Biochemist: Which surface does this 72-residue minibinder cover on its target, an L,D-TPase catalytic domain-containing protein from Hyphomicrobiales?

Target: MKRRLSTLLAAATLVAGLGMTASAEAGNRYFNHASKQWEDESQSPQRRLSPSMRKMSPEFQRRQVRIDTREAPGTIIVDSERKFLYYVEGEGRATRYGVGVGREGFGWAGQMSVGRKAEWPGWTPPKEMIARERANGRIIPPFMEGGPQNPLGAAALYLYRGGRDSIFRIHGTNQPWTIGQNMSSGCIRMMNQDVQHLYGRADRGTKVVVIGPDGAGRERIYREAGIASRGANILDTIFGG

Starting binder: DEEAYQELKKLAKEMFELARLFEENYGTEEAARYMEKAERKMNEMKPLIDYLDKNGKMTPEVYYLYIYIIFI

Backbone model:
Amino acid sequence: MKRRLSTLLAAATLVAGLGMTASAEAGNRYFNHASKQWEDESQSPQRRLSPSMRKMSPEFQRRQVRIDTREAPGTIIVDSERKFLYYVEGEGRATRYGVGVGREGFGWAGQMSVGRKAEWPGWTPPKEMIARERANGRIIPPFMEGGPQNPLGAAALYLYRGGRDSIFRIHGTNQPWTIGQNMSSGCIRMMNQDVQHLYGRADRGTKVVVIGPDGAGRERIYREAGIASRGANILDTIFGG
Amino acid sequence: DEEAYQELKKLAKEMFELARLFEENYGTEEAARYMEKAERKMNEMKPLIDYLDKNGKMTPEVYYLYIYIIFI
Repeated sequence: MKRRLSTLLAAATLVAGLGMTASAEAGNRYFNHASKQWEDESQSPQRRLSPSMRKMSPEFQRRQVRIDTREAPGTIIVDSERKFLYYVEGEGRATRYGVGVGREGFGWAGQMSVGRKAEWPGWTPPKEMIARERANGRIIPPFMEGGPQNPLGAAALYLYRGGRDSIFRIHGTNQPWTIGQNMSSGCIRMMNQDVQHLYGRADRGTKVVVIGPDGAGRERIYREAGIASRGANILDTIFGG
Repeated sequence: DEEAYQELKKLAKEMFELARLFEENYGTEEAARYMEKAERKMNEMKPLIDYLDKNGKMTPEVYYLYIYIIFI
């Protein structure tokens, strides 16, 4: 029966234009200019993926990339606009990781260093959150033990500036589907397997360079081979490409 | 109350296992199914958390699951 329905749908294509142009459901269809046919909106390139799969962009998987940078091997570069973290390997190579960027991470760009590391770190809720929940009649613990349900996930790198804790963190997550996104909270999030990999390589004293969410100054810090400049695409279009 | 709490613990355990499986299978159709299952678990947890909150039973464990659902 299903194969017969598929054959009938192909035959409905032969009734092309008459049946399809008369369809009362045209509001949920788009015209594919390559095929010259009206198609279901669920079949469009952007709509073929489920909502959950649209959150899973392959570029956020850990991989080796080619990088042009003046930063020394062992430096971490965080690009908050592109949602990438690079560990510089040397010889024109880096390990690239996907990141999620929280509100606490939006306001900072510049240089820091890793001042402390912890595996499966405990989490201290922000004091404002504790006070707000208390005003609503909820008493929350001031400290959450490390574990799979902890917001900091499998590891944290605590970033320092001028010898002081900057409150900026690179850490794992208990919500791995948020990688590649702007989040309402948190600093720099990584998948747990990725932050564990980075943790084994980044020692205290590791230099960390953060590019803010506007991408300002990226070109002075690094360039990844194969990633086109978004500004250059506009100029290429204007000047004949 | 104890029934709600035990169901909440079960759902949370399942949800965190689905989060682990999502990570292990990132970029595949299996990961998308794990994410969808995890979303359903969170939706099932929310009314249990609301019930426990309304009855003055917001223990530390319940509160952390509440934060998990509303914090991204």

Structural biologist: It covers loops and helices around the target's Pro176, Trp177 and Met191, extending to Met56 and Arg138. All the structures and binding outcomes here are computed, not measured. Each round alters the best design so far, the template.

Biochemist: Round one is Y64K, in the binder's third helix. Tyr64 lies against target Trp123, Pro141 and Met144 and hydrogen-bonds to the Phe143 backbone. Does the variant bind better or worse?

Structural biologist: Better, by prediction, so it becomes the template. Lys64 keeps target Met144 and forms a salt bridge with Glu145. The pose shifts, and binder Met58 gains a backbone hydrogen bond with target Ile139. Charge pairing may outweigh the lost aromatic packing.

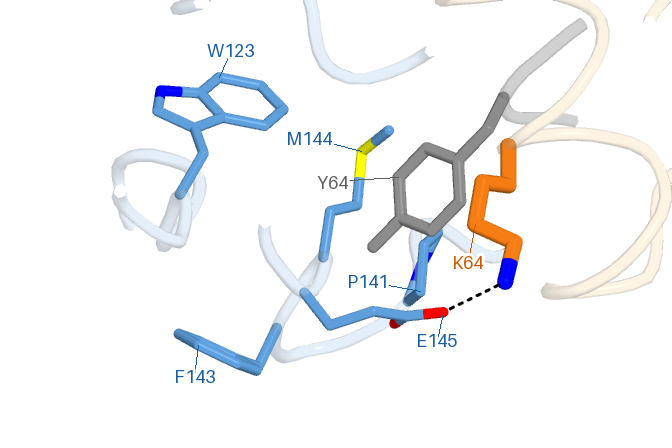
Y64K, old side chain gray and new orange, with target Trp123, Pro141, Met144 and Glu145 in blue. Only one of the repeated predictions is pictured each time, with dashes for its possible hydrogen bonds; the description keeps to bonds found in a majority of the models.

Biochemist: Next come E24R and I69L. Glu24 grazes target Gln193, and Ile69 grazes Gln175. Is binding more or less avid?

Structural biologist: About equally avid in the model, so the template stays. Arg24 has no stable partner, and Leu69 bonds to target Gln175 through its backbone, which needs no particular side chain.

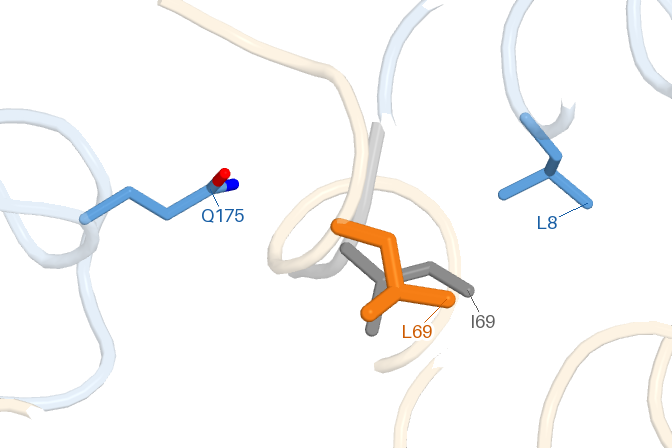
I69L with target Leu8 and Gln175.

Biochemist: A32Q replaces a second-helix alanine resting on target Met53. Help, hindrance or neither?

Structural biologist: Neither, as predicted. Gln32 only brushes target Met56 in a shifted pose, so its extra length seems to add little.

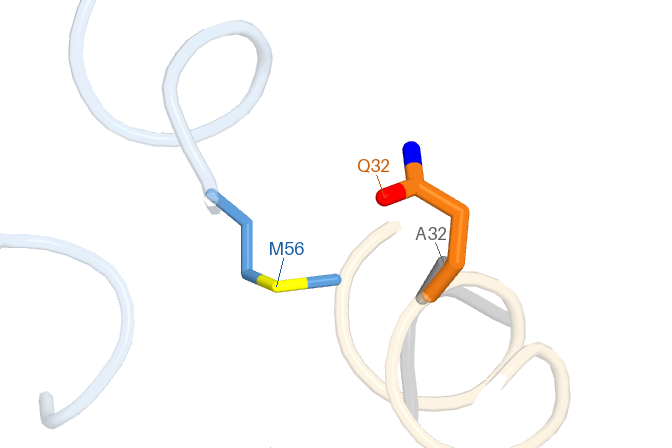
A32Q with target Met56.

Biochemist: G27Y replaces a loop glycine skimming target Met53 and Met56. Better or worse?

Structural biologist: Predicted binding is about the same. Tyr27 meets target Ser57, Pro58 and Gln61 and bonds to the Phe60 and Gln61 backbones. But binder Tyr26 loses its hold on Ser57 and Gln61, so gains and losses may cancel.

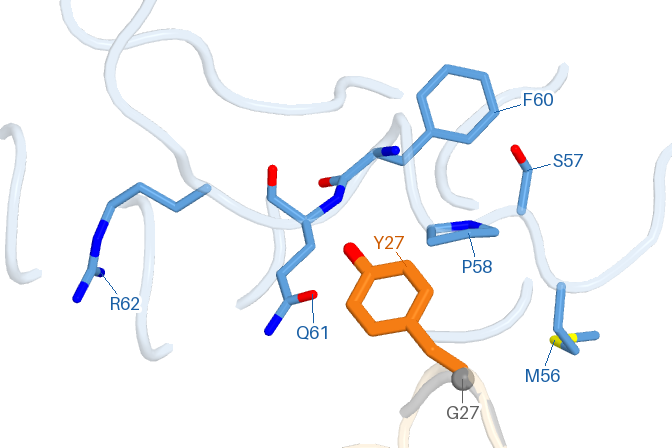
G27Y with target Ser57, Pro58, Phe60 and Gln61.

Biochemist: With E23M, we lose a first-helix glutamate that touches target Pro176 and Met191 and hydrogen-bonds to the Asn192 and Gln193 backbones. More avid or less?

Structural biologist: Less avid, the model says. Met23 still touches target Pro176 and Met191, but those bonds disappear. A carboxylate probably suits the backbone amides of this target helix in a way methionine cannot match.

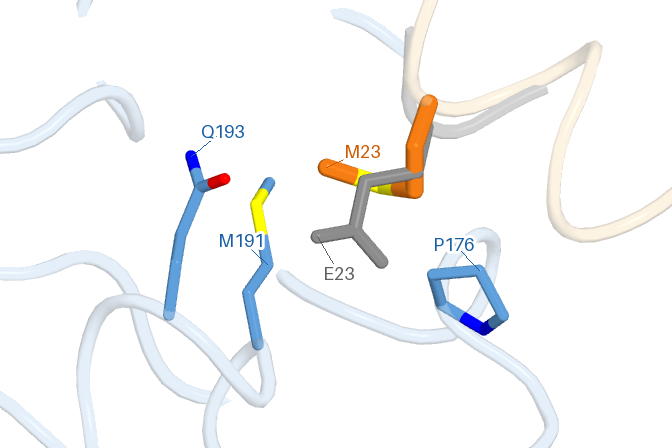
E23M with target Pro176, Met191 and Gln193.

Biochemist: What is the verdict on E23H with E36K? They replace that same glutamate and the second helix's Glu36, which just reaches target Ser52.

Structural biologist: A large predicted hindrance. The pose moves, His23 touches target Met191 and Gln193 without the hydrogen bonds, and Lys36 finds no lasting partner. Losing Glu23 is the likely cause, though E36K may contribute.

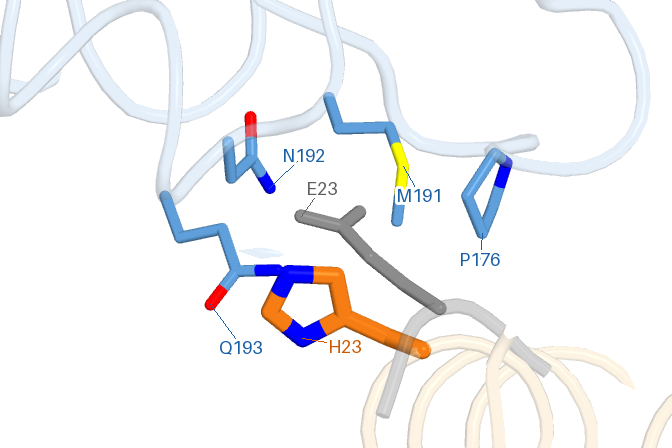
E23H with target Pro176, Met191, Asn192 and Gln193.

Biochemist: I72D alters the binder's C-terminal residue, which rests on target Gln175 and Met183 and bonds through its backbone to Ser184. Better or worse?

Structural biologist: Neither; computed binding is similar. Asp72 gives up the packing, and its backbone bonds to target Ser185 instead. Hydrophobic bulk seems dispensable here.

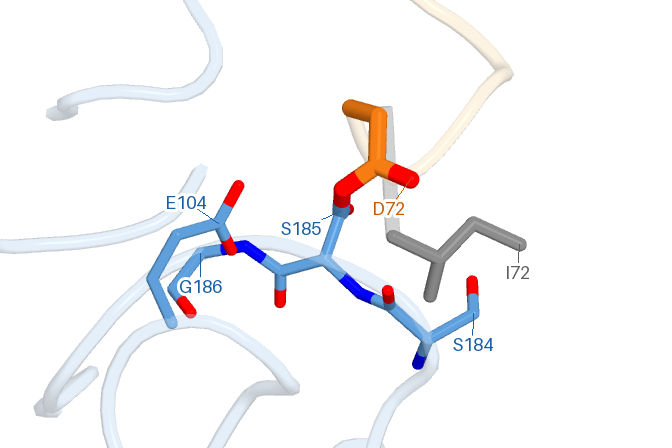
I72D with target Ser184, Ser185 and Gly186.

Biochemist: M58F changes the loop methionine that leans on target Arg138 and pairs backbones with Ile139. Tighter binding or looser?

Structural biologist: Much the same, by prediction. Phe58 keeps target Arg138 but loses the backbone bond, apparently a tolerable loss.

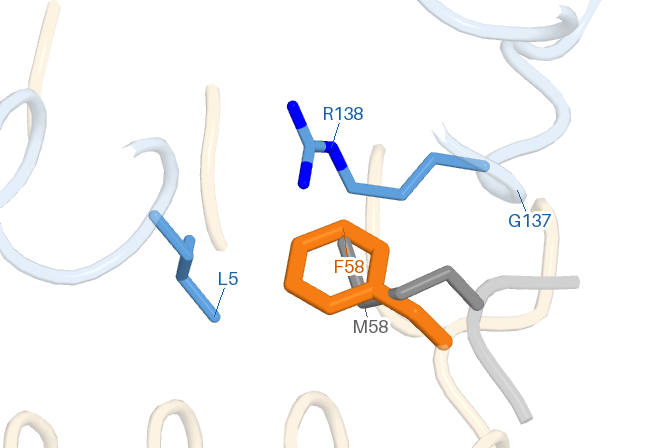
M58F with target Gly137 and Arg138.

Biochemist: Do E36D and I72V help or hinder? Glu36 skims target Ser52, while Ile72 contacts Gln175, Met183 and Ser184.

Structural biologist: Neither, in the model. Asp36 hydrogen-bonds to target Ser52, while Val72 retains the packing but drops the Ser184 bond, perhaps an even trade.

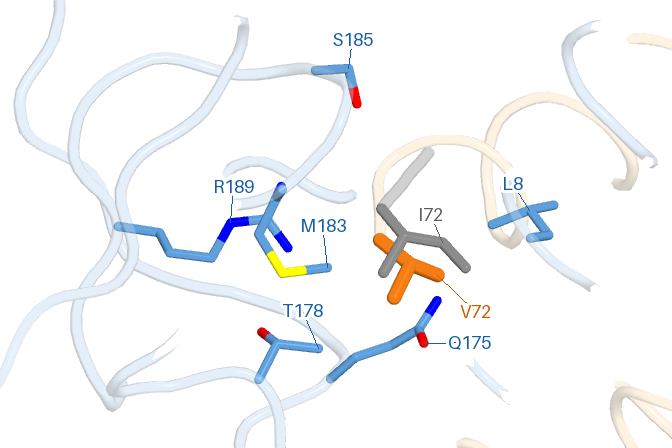
I72V with target Gln175 and Met183.

Biochemist: E23I and Y26V remove Glu23, with its bonds to target Asn192 and Gln193, and a loop tyrosine that touches Met56, Gln61 and Met191 and bonds to the Ser57 backbone. Better or worse?

Structural biologist: Far worse, by prediction, with no reliable pose from which to read contacts. Neither new side chain can hydrogen-bond, so two neighboring anchors may be lost together.

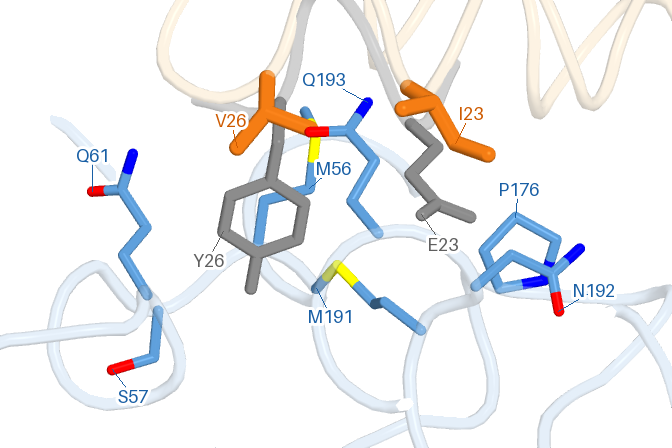
E23I and Y26V laid onto the earlier pose, with target Met56, Ser57, Asn192 and Gln193.

Biochemist: Y63I replaces a third-helix tyrosine that hydrogen-bonds to target Glu133 and lies against Arg138, Ile140 and Pro141. More or less avid?

Structural biologist: About equally avid, as modelled. Ile63 keeps only target Arg138, and binder Asp53 loses its salt bridge to that arginine, among other losses. The contacts don't explain this tolerance.

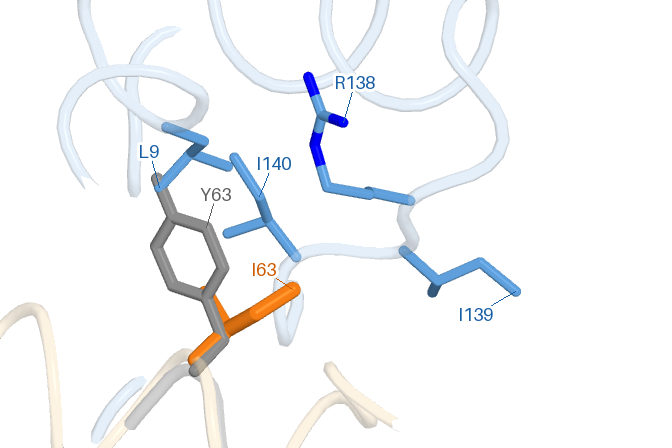
Y63I with target Arg138, Ile139 and Ile140.

Biochemist: And the verdict on E24Y with T28Q? Glu24 brushes target Gln193, and loop residue Thr28 brushes Met53 and Met56.

Structural biologist: No predicted help or harm. The pose shifts, but Tyr24 has no steady partner and Gln28 scarcely reaches target Met56. Both positions look peripheral.

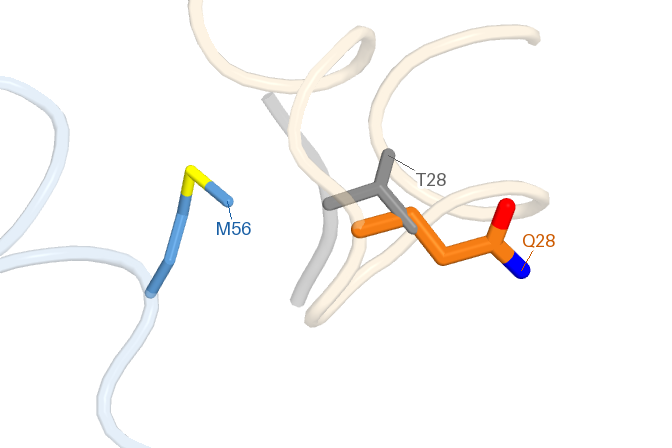
T28Q with target Met56.

Biochemist: E29Q and A38Q are in the second helix, where Glu29 grazes target Met53 and Ala38 sits on Trp177. Better or worse?

Structural biologist: Worse, in the prediction. Both glutamines keep those partners, but the binder shifts. Gln38 may crowd the tryptophan, although the changes aren't separated.

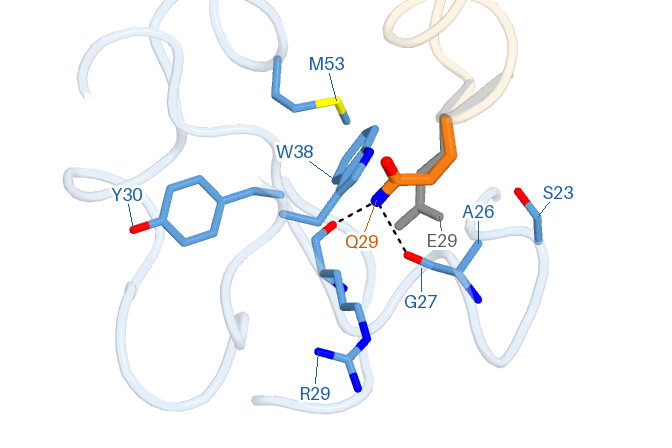
E29Q with target Tyr30, Trp38 and Met53.

Biochemist: Now Y26S with P60M. Tyr26 contacts target Met56, Ser57, Gln61 and Met191; Pro60, in the third helix, rests on Ile139 and Pro141. More avid or less?

Structural biologist: Less avid, as computed. Ser26 keeps target Met56 and bonds to Gln61, but loses Ser57 and Met191. Met60 adds target Pro142. Serine may be too short, though either change could be responsible.

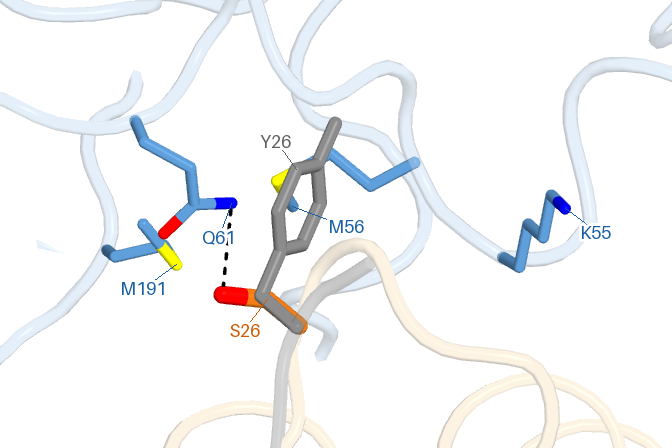
Y26S with target Met56, Gln61 and Met191.

Biochemist: M35F comes with I72Q. Met35, in the second helix, touches target Ser52, Lys55 and Trp177, and Ile72 contacts Gln175, Met183 and Ser184. Help or hindrance?

Structural biologist: A predicted help, and both join Y64K in the template. Phe35 rests on target Trp177, as binder Met15 and Met42 now do. Gln72 keeps target Met183, hydrogen-bonds to Gln175, and bonds through its backbone to Ser184, Ser185 and Arg189. The gain could come from enclosing the tryptophan, the polar network, or both.

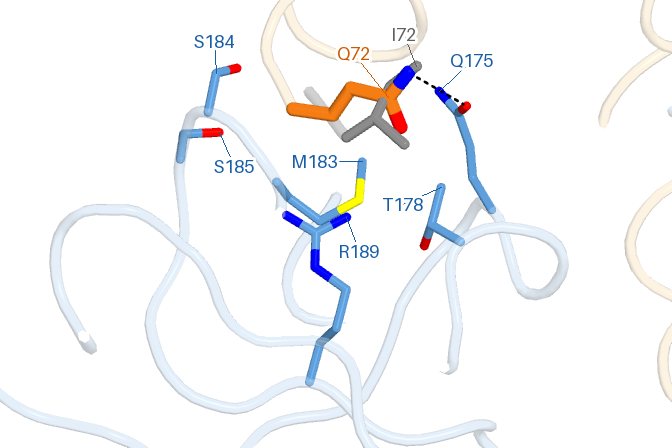
I72Q with target Gln175, Met183, Ser184, Ser185 and Arg189.

Biochemist: What about K46Y with Y68D? Lys46, in the second helix, has no stable contact. Tyr68, in the third, covers target Gln149, Asn150 and Pro151, its backbone bonding to Asn174 and Gln175. Better or worse?

Structural biologist: Predicted to be worse than the new template. Tyr46 reaches target Phe31 and Trp38 in a shifted pose, while Asp68 keeps only Gln149 and Asn174. Losing the ring's packing may outweigh the new contacts, but neither change is isolated.

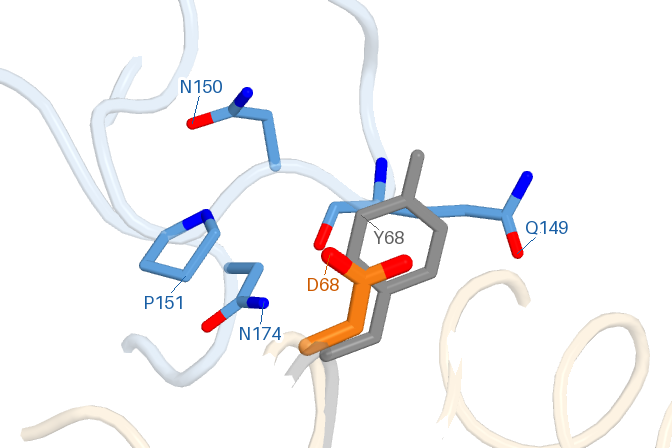
Y68D with target Gln149, Asn150, Pro151 and Asn174.

Biochemist: Take T28I with M58Y. Thr28 skims target Met53 and Met56, and Met58 holds Arg138 and Ile139. Tighter or looser?

Structural biologist: Looser, the model suggests. Ile28 grazes target Met56, and Tyr58 keeps Arg138 without the Ile139 bond. M58F tolerates that loss, so the shifted pose may matter more: binder Tyr26 loses its bond to target Met56, and binder Pro60 leaves Ile139.

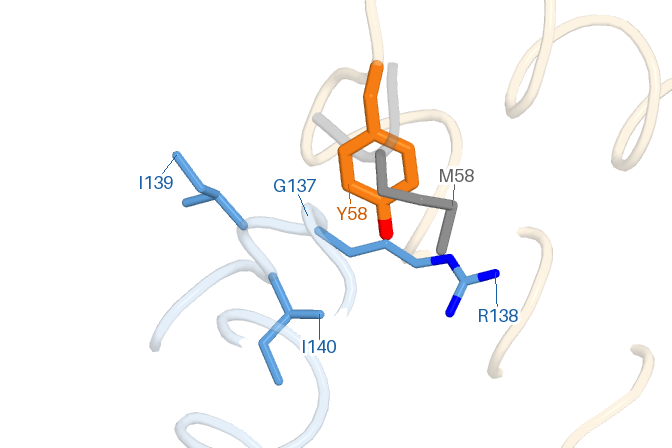
M58Y with target Arg138, Ile139 and Ile140.

Biochemist: Does Y26N alone help or hinder? Tyr26 now bonds to the target's Met56 and Ser57 backbones and lies against Gln61 and Met191.

Structural biologist: It hinders predicted binding. Asn26 touches target Met56 and Met191 and bonds to Gln61, but both original bonds vanish as the pose moves. Like serine, asparagine probably lacks tyrosine's reach.

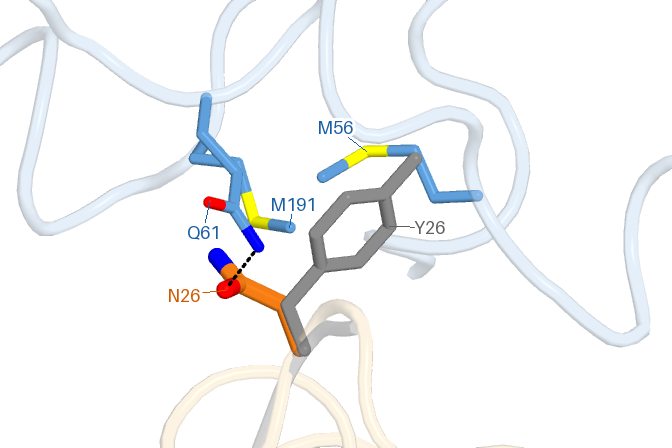
Y26N with target Met56, Gln61 and Met191.

Biochemist: Which design comes out best overall?

Structural biologist: The one carrying Y64K, M35F and I72Q. It is predicted to bind far better than the start, with a confidently modelled interface.

Its sequence is: DEEAYQELKKLAKEMFELARLFEENYGTEEAARYFEKAERKMNEMKPLIDYLDKNGKMTPEVYKLYIYIIFQ

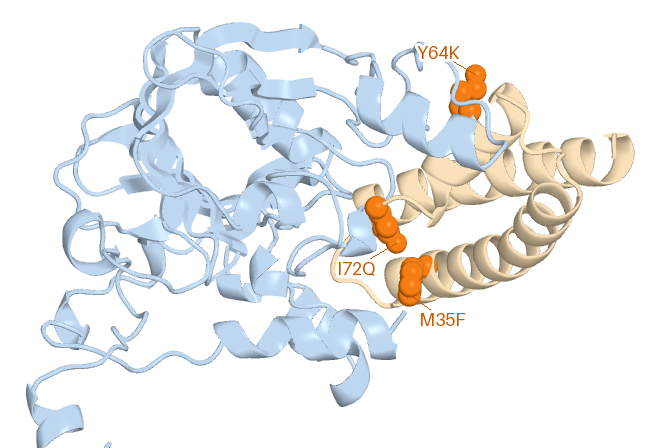
The final complex, target pale blue and binder pale orange, with the M35F, Y64K and I72Q side chains as orange spheres.

Biochemist: So what does this target want from a binder?

Structural biologist: The predictions favor glutamate at binder position 23 and tyrosine at 26, both hydrogen-bonding to target backbone, and lysine at 64 opposite target Glu145. As a pair, they favor phenylalanine at 35, among the nonpolar residues around target Trp177, and glutamine at 72 beside target Gln175. Less certainly, since the evidence comes from paired changes, they favor keeping binder Ala38 small and Tyr68 aromatic.

They argue against giving up the carboxylate at 23, shortening the side chain at 26, or combining T28I with M58Y. Larger side chains at binder positions 24, 27 and 32 bring no predicted gain.